Client: The target is a glutathione transferase from Endopterygota.

Target sequence: MDFYYMPGSAPCRAVQMTAAAVGAELNLKFLNLMAGEHMKPDFLAINPQHTIPTLVDNGFGLWESRAICTYLIEKYGKESLFPKDPKTRAIINQRLYFDMGTLYQKFADYYYPQLFAKAPADPEKFKAMETAMGFFNTFLEGNKYAAGNDLTVADICLVATISTYDAAGFDLSKFPNVAKWFELCKKTVPGYAINQAGVDEFKKFFN

Starting minibinder: SEESIMDAFFRGFKRMRDLSAEILRKKAAGEPLDPADAREIAELHRALAAMFDGRIPPDLRKVLKDDFGIDL

In silico complex, binder last:
Amino acid sequence: MDFYYMPGSAPCRAVQMTAAAVGAELNLKFLNLMAGEHMKPDFLAINPQHTIPTLVDNGFGLWESRAICTYLIEKYGKESLFPKDPKTRAIINQRLYFDMGTLYQKFADYYYPQLFAKAPADPEKFKAMETAMGFFNTFLEGNKYAAGNDLTVADICLVATISTYDAAGFDLSKFPNVAKWFELCKKTVPGYAINQAGVDEFKKFFN
Amino acid sequence: SEESIMDAFFRGFKRMRDLSAEILRKKAAGEPLDPADAREIAELHRALAAMFDGRIPPDLRKVLKDDFGIDL
Repeated sequence: MDFYYMPGSAPCRAVQMTAAAVGAELNLKFLNLMAGEHMKPDFLAINPQHTIPTLVDNGFGLWESRAICTYLIEKYGKESLFPKDPKTRAIINQRLYFDMGTLYQKFADYYYPQLFAKAPADPEKFKAMETAMGFFNTFLEGNKYAAGNDLTVADICLVATISTYDAAGFDLSKFPNVAKWFELCKKTVPGYAINQAGVDEFKKFFN
Repeated sequence: SEESIMDAFFRGFKRMRDLSAEILRKKAAGEPLDPADAREIAELHRALAAMFDGRIPPDLRKVLKDDFGIDL
């Protein structure tokens, strides 16, 4: 399967960890966004939104990292990562939407104007990040993993996000359930070494 | 010489940050923006959307519009 990506991208790292977890082989295709490679006609024909990650599986084009992750799990039959039980799957999906719309979004709202537009740090957006992390800390109370007591795709996507927070210097020690869960994920999430290599590339945005 | 694919990307990122700083300096000084610089910064910021699953943070979109005149 062809996988269009950038190593430092958190959503790309989530797909790479999922691929490792299910034994999927990815043919890595680096896409230099600063050179506009995502805007070339050949890539627009695959993904009209011109985003990464993008997967092509025998002519089946798919983007949205969390959709790619669940697709790979179902294609390779790794049911433990995305169980079919309706209540379990509902909580996993709830965590995936929280990751996308709340946790990752608040990180981007605070850091990306500073990194990409030289904007000053906004204290209100920092408080919004702390509020979002507080929710995640609450979700982990009484649970070993993000959606219960078993490792799922929710943990894979969330650990890509949390490792991005950590790389930016966000103090996770104020959120003890998140800090404990993060250390567990480093030991138990398949392909975490791939995530860490991408975190090291992501840190270069702050140099 | 051979350069890692990420080194080439970060050279572009550095260019974006340097250009952003110059645009902000001109704005604060009341100096006119070079139309070529405006086009270049808009193309560089369009790349940002692709990095985030196509989701440009609403507040980044606002900063780009308000401070750089970029409407993504």

Consultant: All structures and outcomes here are predicted rather than measured.

Client: How does L44F/D53F fare? Binder L44, in helix 2, grazes target M34, while loop residue D53 hydrogen-bonds to target S65 and salt-bridges to R66.

Consultant: Predicted affinity is about unchanged, so the starting design remains the parent. F44 rests against target M34, but F53 loses those polar contacts and only brushes target Y104. A gain and a loss may cancel.

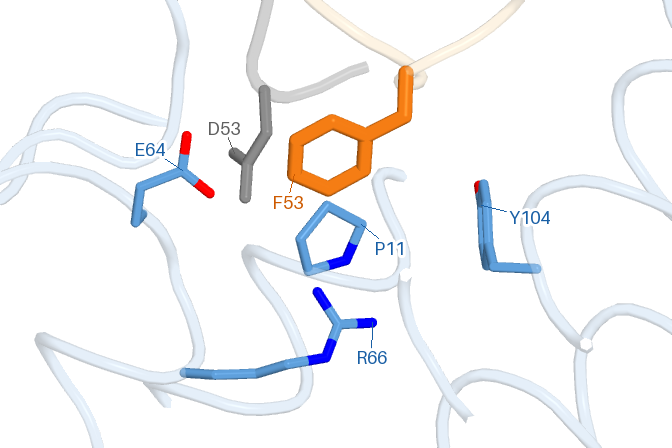
D53F near target P11, E64, R66 and Y104 (blue), with the old binder overlaid on the new pose, old side chain gray and new orange. Here and below, any dashes link polar atoms that lie close in one sampled model; some don't hold up in repeat predictions, and the text doesn't count them.

Client: And F13V/R55Y? F13, in helix 1, contacts target F116 and F205. Loop residue R55 pairs with target E64, near the like-charged R66.

Consultant: This candidate is strongly favored by the calculation and becomes the parent. The pose shifts, V13 keeps both contacts, and Y55 meets target Y112, P113 and F116. That ring-rich patch probably suits an aromatic, though the mutations' shares are not separated here.

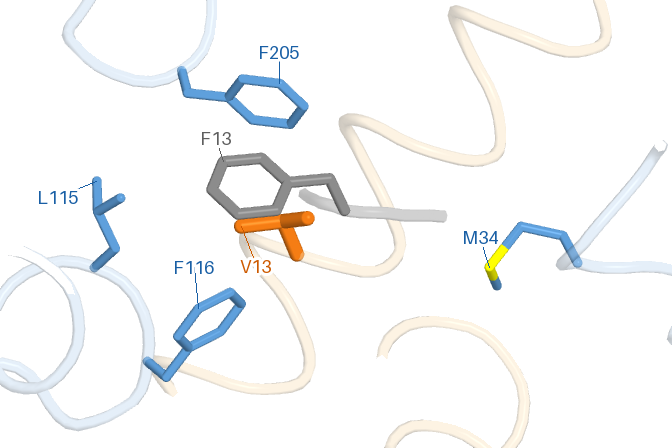
F13V with target M34, L115, F116 and F205.

Client: What about R17W/Y55F? R17, in helix 1, lies against target L115, F116 and K118, and Y55 against that ring-rich patch.

Consultant: It underperforms badly in silico. The binder repositions, with W17 still on target L115 and K118 but F55 only skimming target Q105. Leaving the patch may be the cost, and either mutation could contribute.

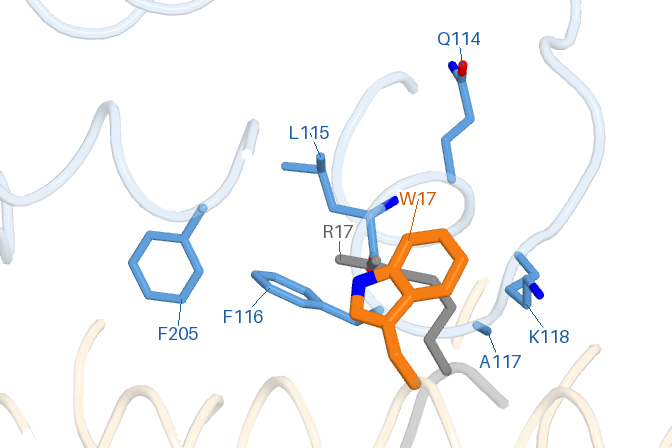
R17W with target Q114, L115, F116, A117, K118 and F205.

Client: I5M/D18L, in helix 1? I5 touches target F30 and N32, and D18 salt-bridges to target K118.

Consultant: Predicted affinity is lower. M5 keeps the same partners, whereas L18 has no stable contact, making the lost salt bridge the likelier cause.

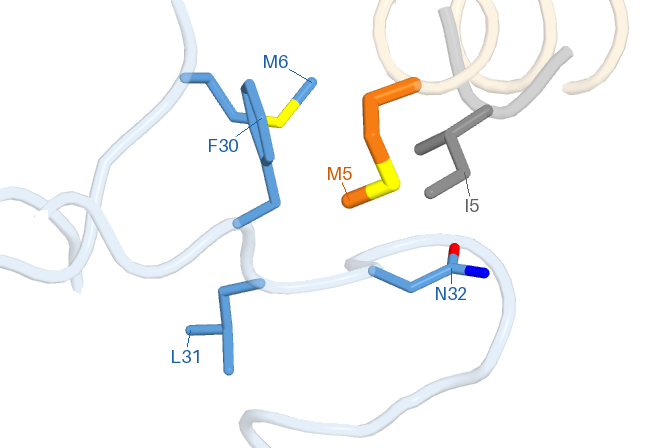
I5M with target M6, F30, L31 and N32.

Client: K14R/R46M? K14, in helix 1, has no lasting target contact. R46, in helix 2, touches target M39 and makes a backbone hydrogen bond to H38.

Consultant: The pair is computed to be favorable, and both carry forward. R14 stays unengaged and M46 keeps the same partners, so contacts don't explain the gain. An uncharged chain may sit better beside target M39.

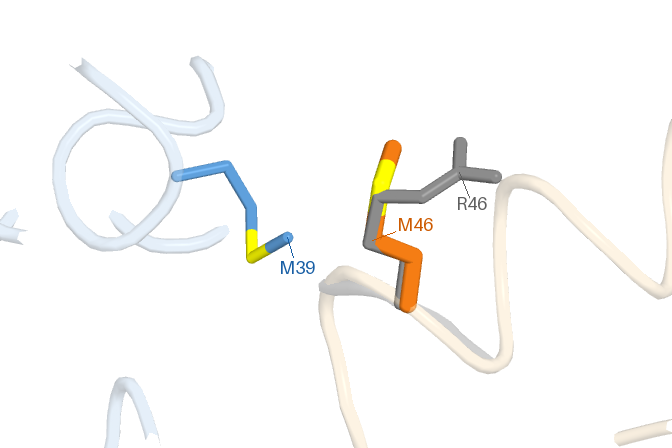
R46M beside target M39.

Client: What happens with F9L/V13K? In helix 1, F9 contacts target M6, L33, M34 and F205, and V13 touches F205.

Consultant: The calculation is about neutral, and the parent stays. L9 loses target L33, while K13 lies along target L115, F116 and F205, hydrogen-bonding to the L115 and F205 backbones. Lysine's reach may offset the smaller leucine.

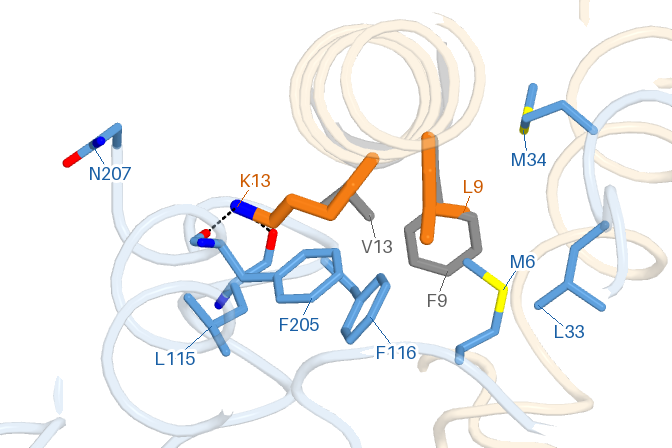
F9L/V13K with target M6, L33, M34, L115, F116, F205 and N207.

Client: And Y55I? The tyrosine sits on target Y112, P113 and F116.

Consultant: That is far less likely to bind, by the model. I55 retains only target F116, suggesting that a branched chain cannot span the patch as a ring does.

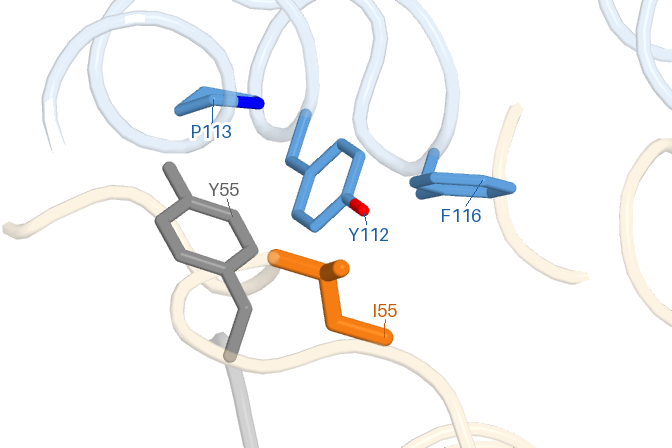
Y55I with target Y112, P113 and F116.

Client: L48M/F52K, in helix 2? Both old residues touch target F116, and F52 also meets target Y112 and F205.

Consultant: Predicted affinity is much lower. M48 still touches target F116, but K52 trades the aromatic cluster for target T51 and a salt bridge with E64. Lost aromatic packing is the likely cause, though neither mutation is isolated.

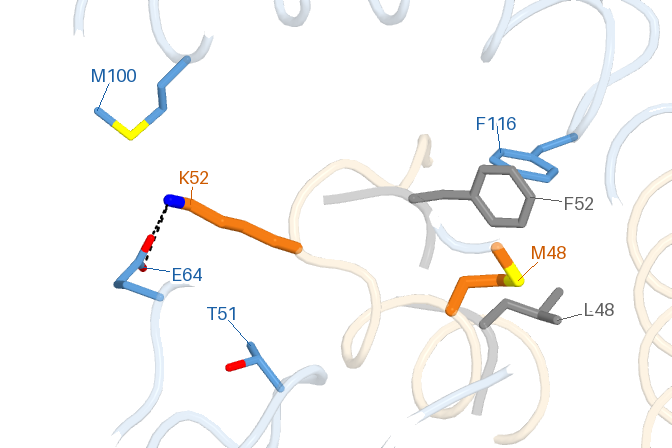
L48M/F52K with target T51, E64, M100 and F116, the old binder overlaid on the new pose.

Client: How about G12F? This helix 1 glycine just grazes target M34.

Consultant: The calculation strongly disfavors it. F12 packs against target M34, but binder E2 and M6 lose target F30, and binder I5 loses target N32. The added bulk probably disturbs how the helix sits.

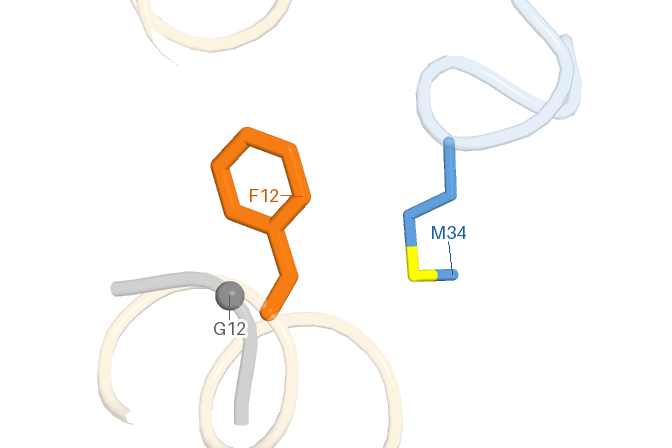
G12F beside target M34.

Client: Y55S, replacing the ring on target Y112, P113 and F116?

Consultant: It is computed to be highly unfavorable. S55 makes no persistent contact, and binder D18 loses its salt bridge to target K118. Serine seems too small and polar to anchor the loop.

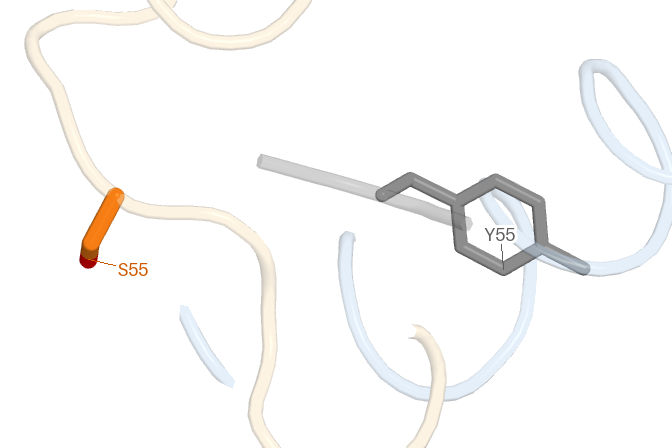
Y55S, the old binder overlaid on the new pose, with no target residue near enough to draw.

Client: M46S? The methionine touches target M39, and its backbone bonds to target H38.

Consultant: This underperforms in silico. S46 adds a hydrogen bond to target H38 but loses M39, and binder M16 and S20 lose target F116. The new bond apparently cannot make up for these changes.

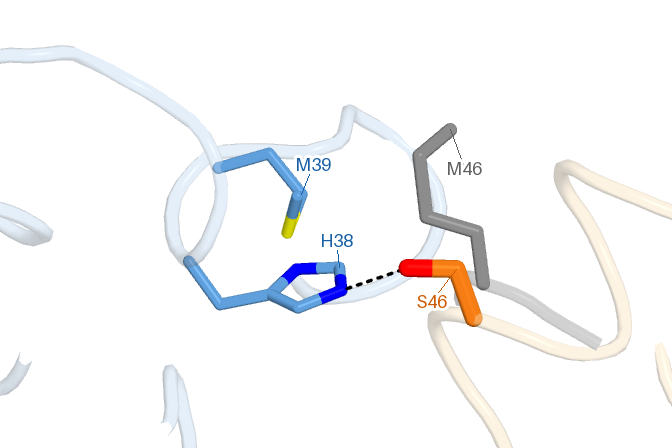
M46S with target H38 and M39.

Client: And M46L, at that same spot against target H38 and M39?

Consultant: Predicted affinity is essentially level, so methionine stays. L46 keeps the backbone bond without packing against target M39. A sizable nonpolar chain may therefore matter more than that particular contact.

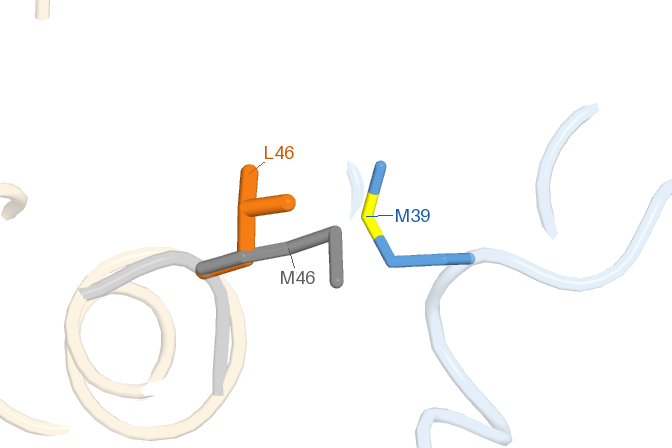
M46L near target M39.

Client: What of Y55F alone, removing the hydroxyl from the ring on target Y112, P113 and F116?

Consultant: By the model, it is less likely to bind. F55 keeps those partners, so the hydroxyl seems to help in a way the contacts don't reveal. The steeper drop with R17W/Y55F suggests that tryptophan added its own penalty.

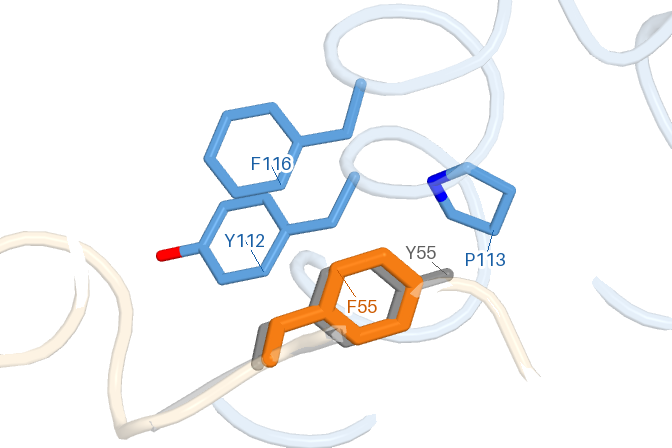
Y55F with target Y112, P113 and F116.

Client: L24I/M46S? L24, in helix 1, brushes target A117, and M46 meets target H38 and M39.

Consultant: The pair is disfavored by the calculation. I24 has no stable contact, and S46 again swaps target M39 for a hydrogen bond to H38. Serine alone gives a similar result, so it could account for the decline.

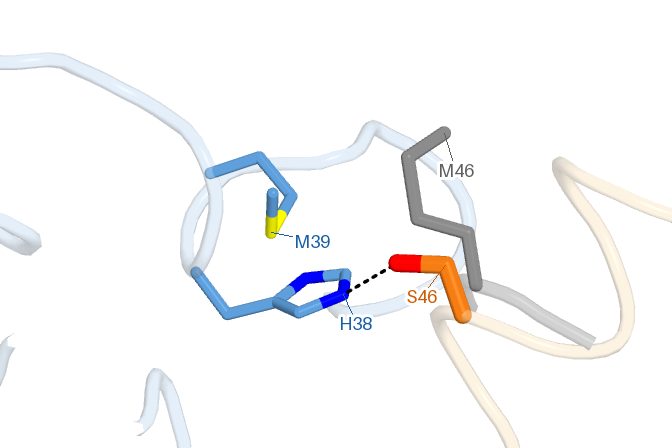
M46S beside target H38 and M39.

Client: And F10H? F10, in helix 1, rests on target K204 and F205.

Consultant: It outperforms the parent in silico and is kept. H10 retains both contacts and hydrogen-bonds to target E201, while binder R17 gains a bond to the target's N207 backbone. A polar ring probably suits this partly charged surface.

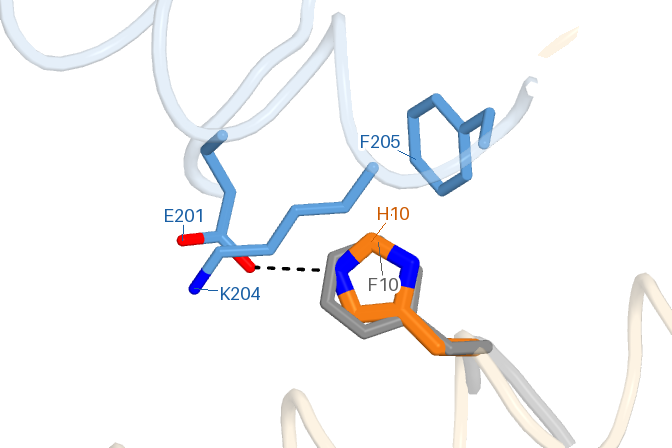
F10H with target E201, K204 and F205.

Client: Which candidate ranks highest overall?

Consultant: The one carrying F10H/V13 together with the retained mutations at 14, 46 and 55, in full F10H/F13V/K14R/R46M/R55Y. Its predicted affinity is far higher than the start's, and its interface is modelled with confidence.

Its sequence: SEESIMDAFHRGVRRMRDLSAEILRKKAAGEPLDPADAREIAELHMALAAMFDGYIPPDLRKVLKDDFGIDL

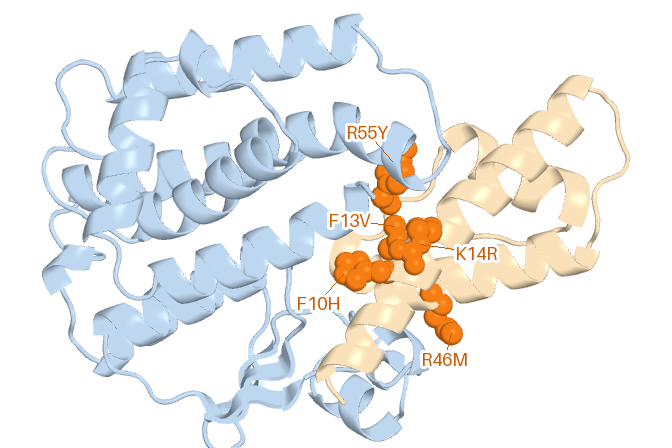
The whole complex, target pale blue and binder pale orange, with side chains that differ from the start as orange spheres.

Client: What does this target want from a binder?

Consultant: The predictions favor aromatic packing around target Y112, P113, F116 and F205, supplied by binder F52 and Y55. Position 55 has the clearest evidence: tyrosine leads, phenylalanine trails, and isoleucine and serine fall far behind.

Along helix 1, they favor nonpolar contacts from binder I5, M6 and F9 to the target surface around F30 and M34, followed by polar partners: H10 for target E201, R17 for the target backbone and D18 for target K118. Position 13 takes valine, or lysine when paired with L9. In helix 2, position 46 does best with methionine or leucine.

They disfavor phenylalanine at 12 and serine at 46. From paired mutations, and so less certainly, they also argue against tryptophan at 17, leucine at 18 and lysine at 52.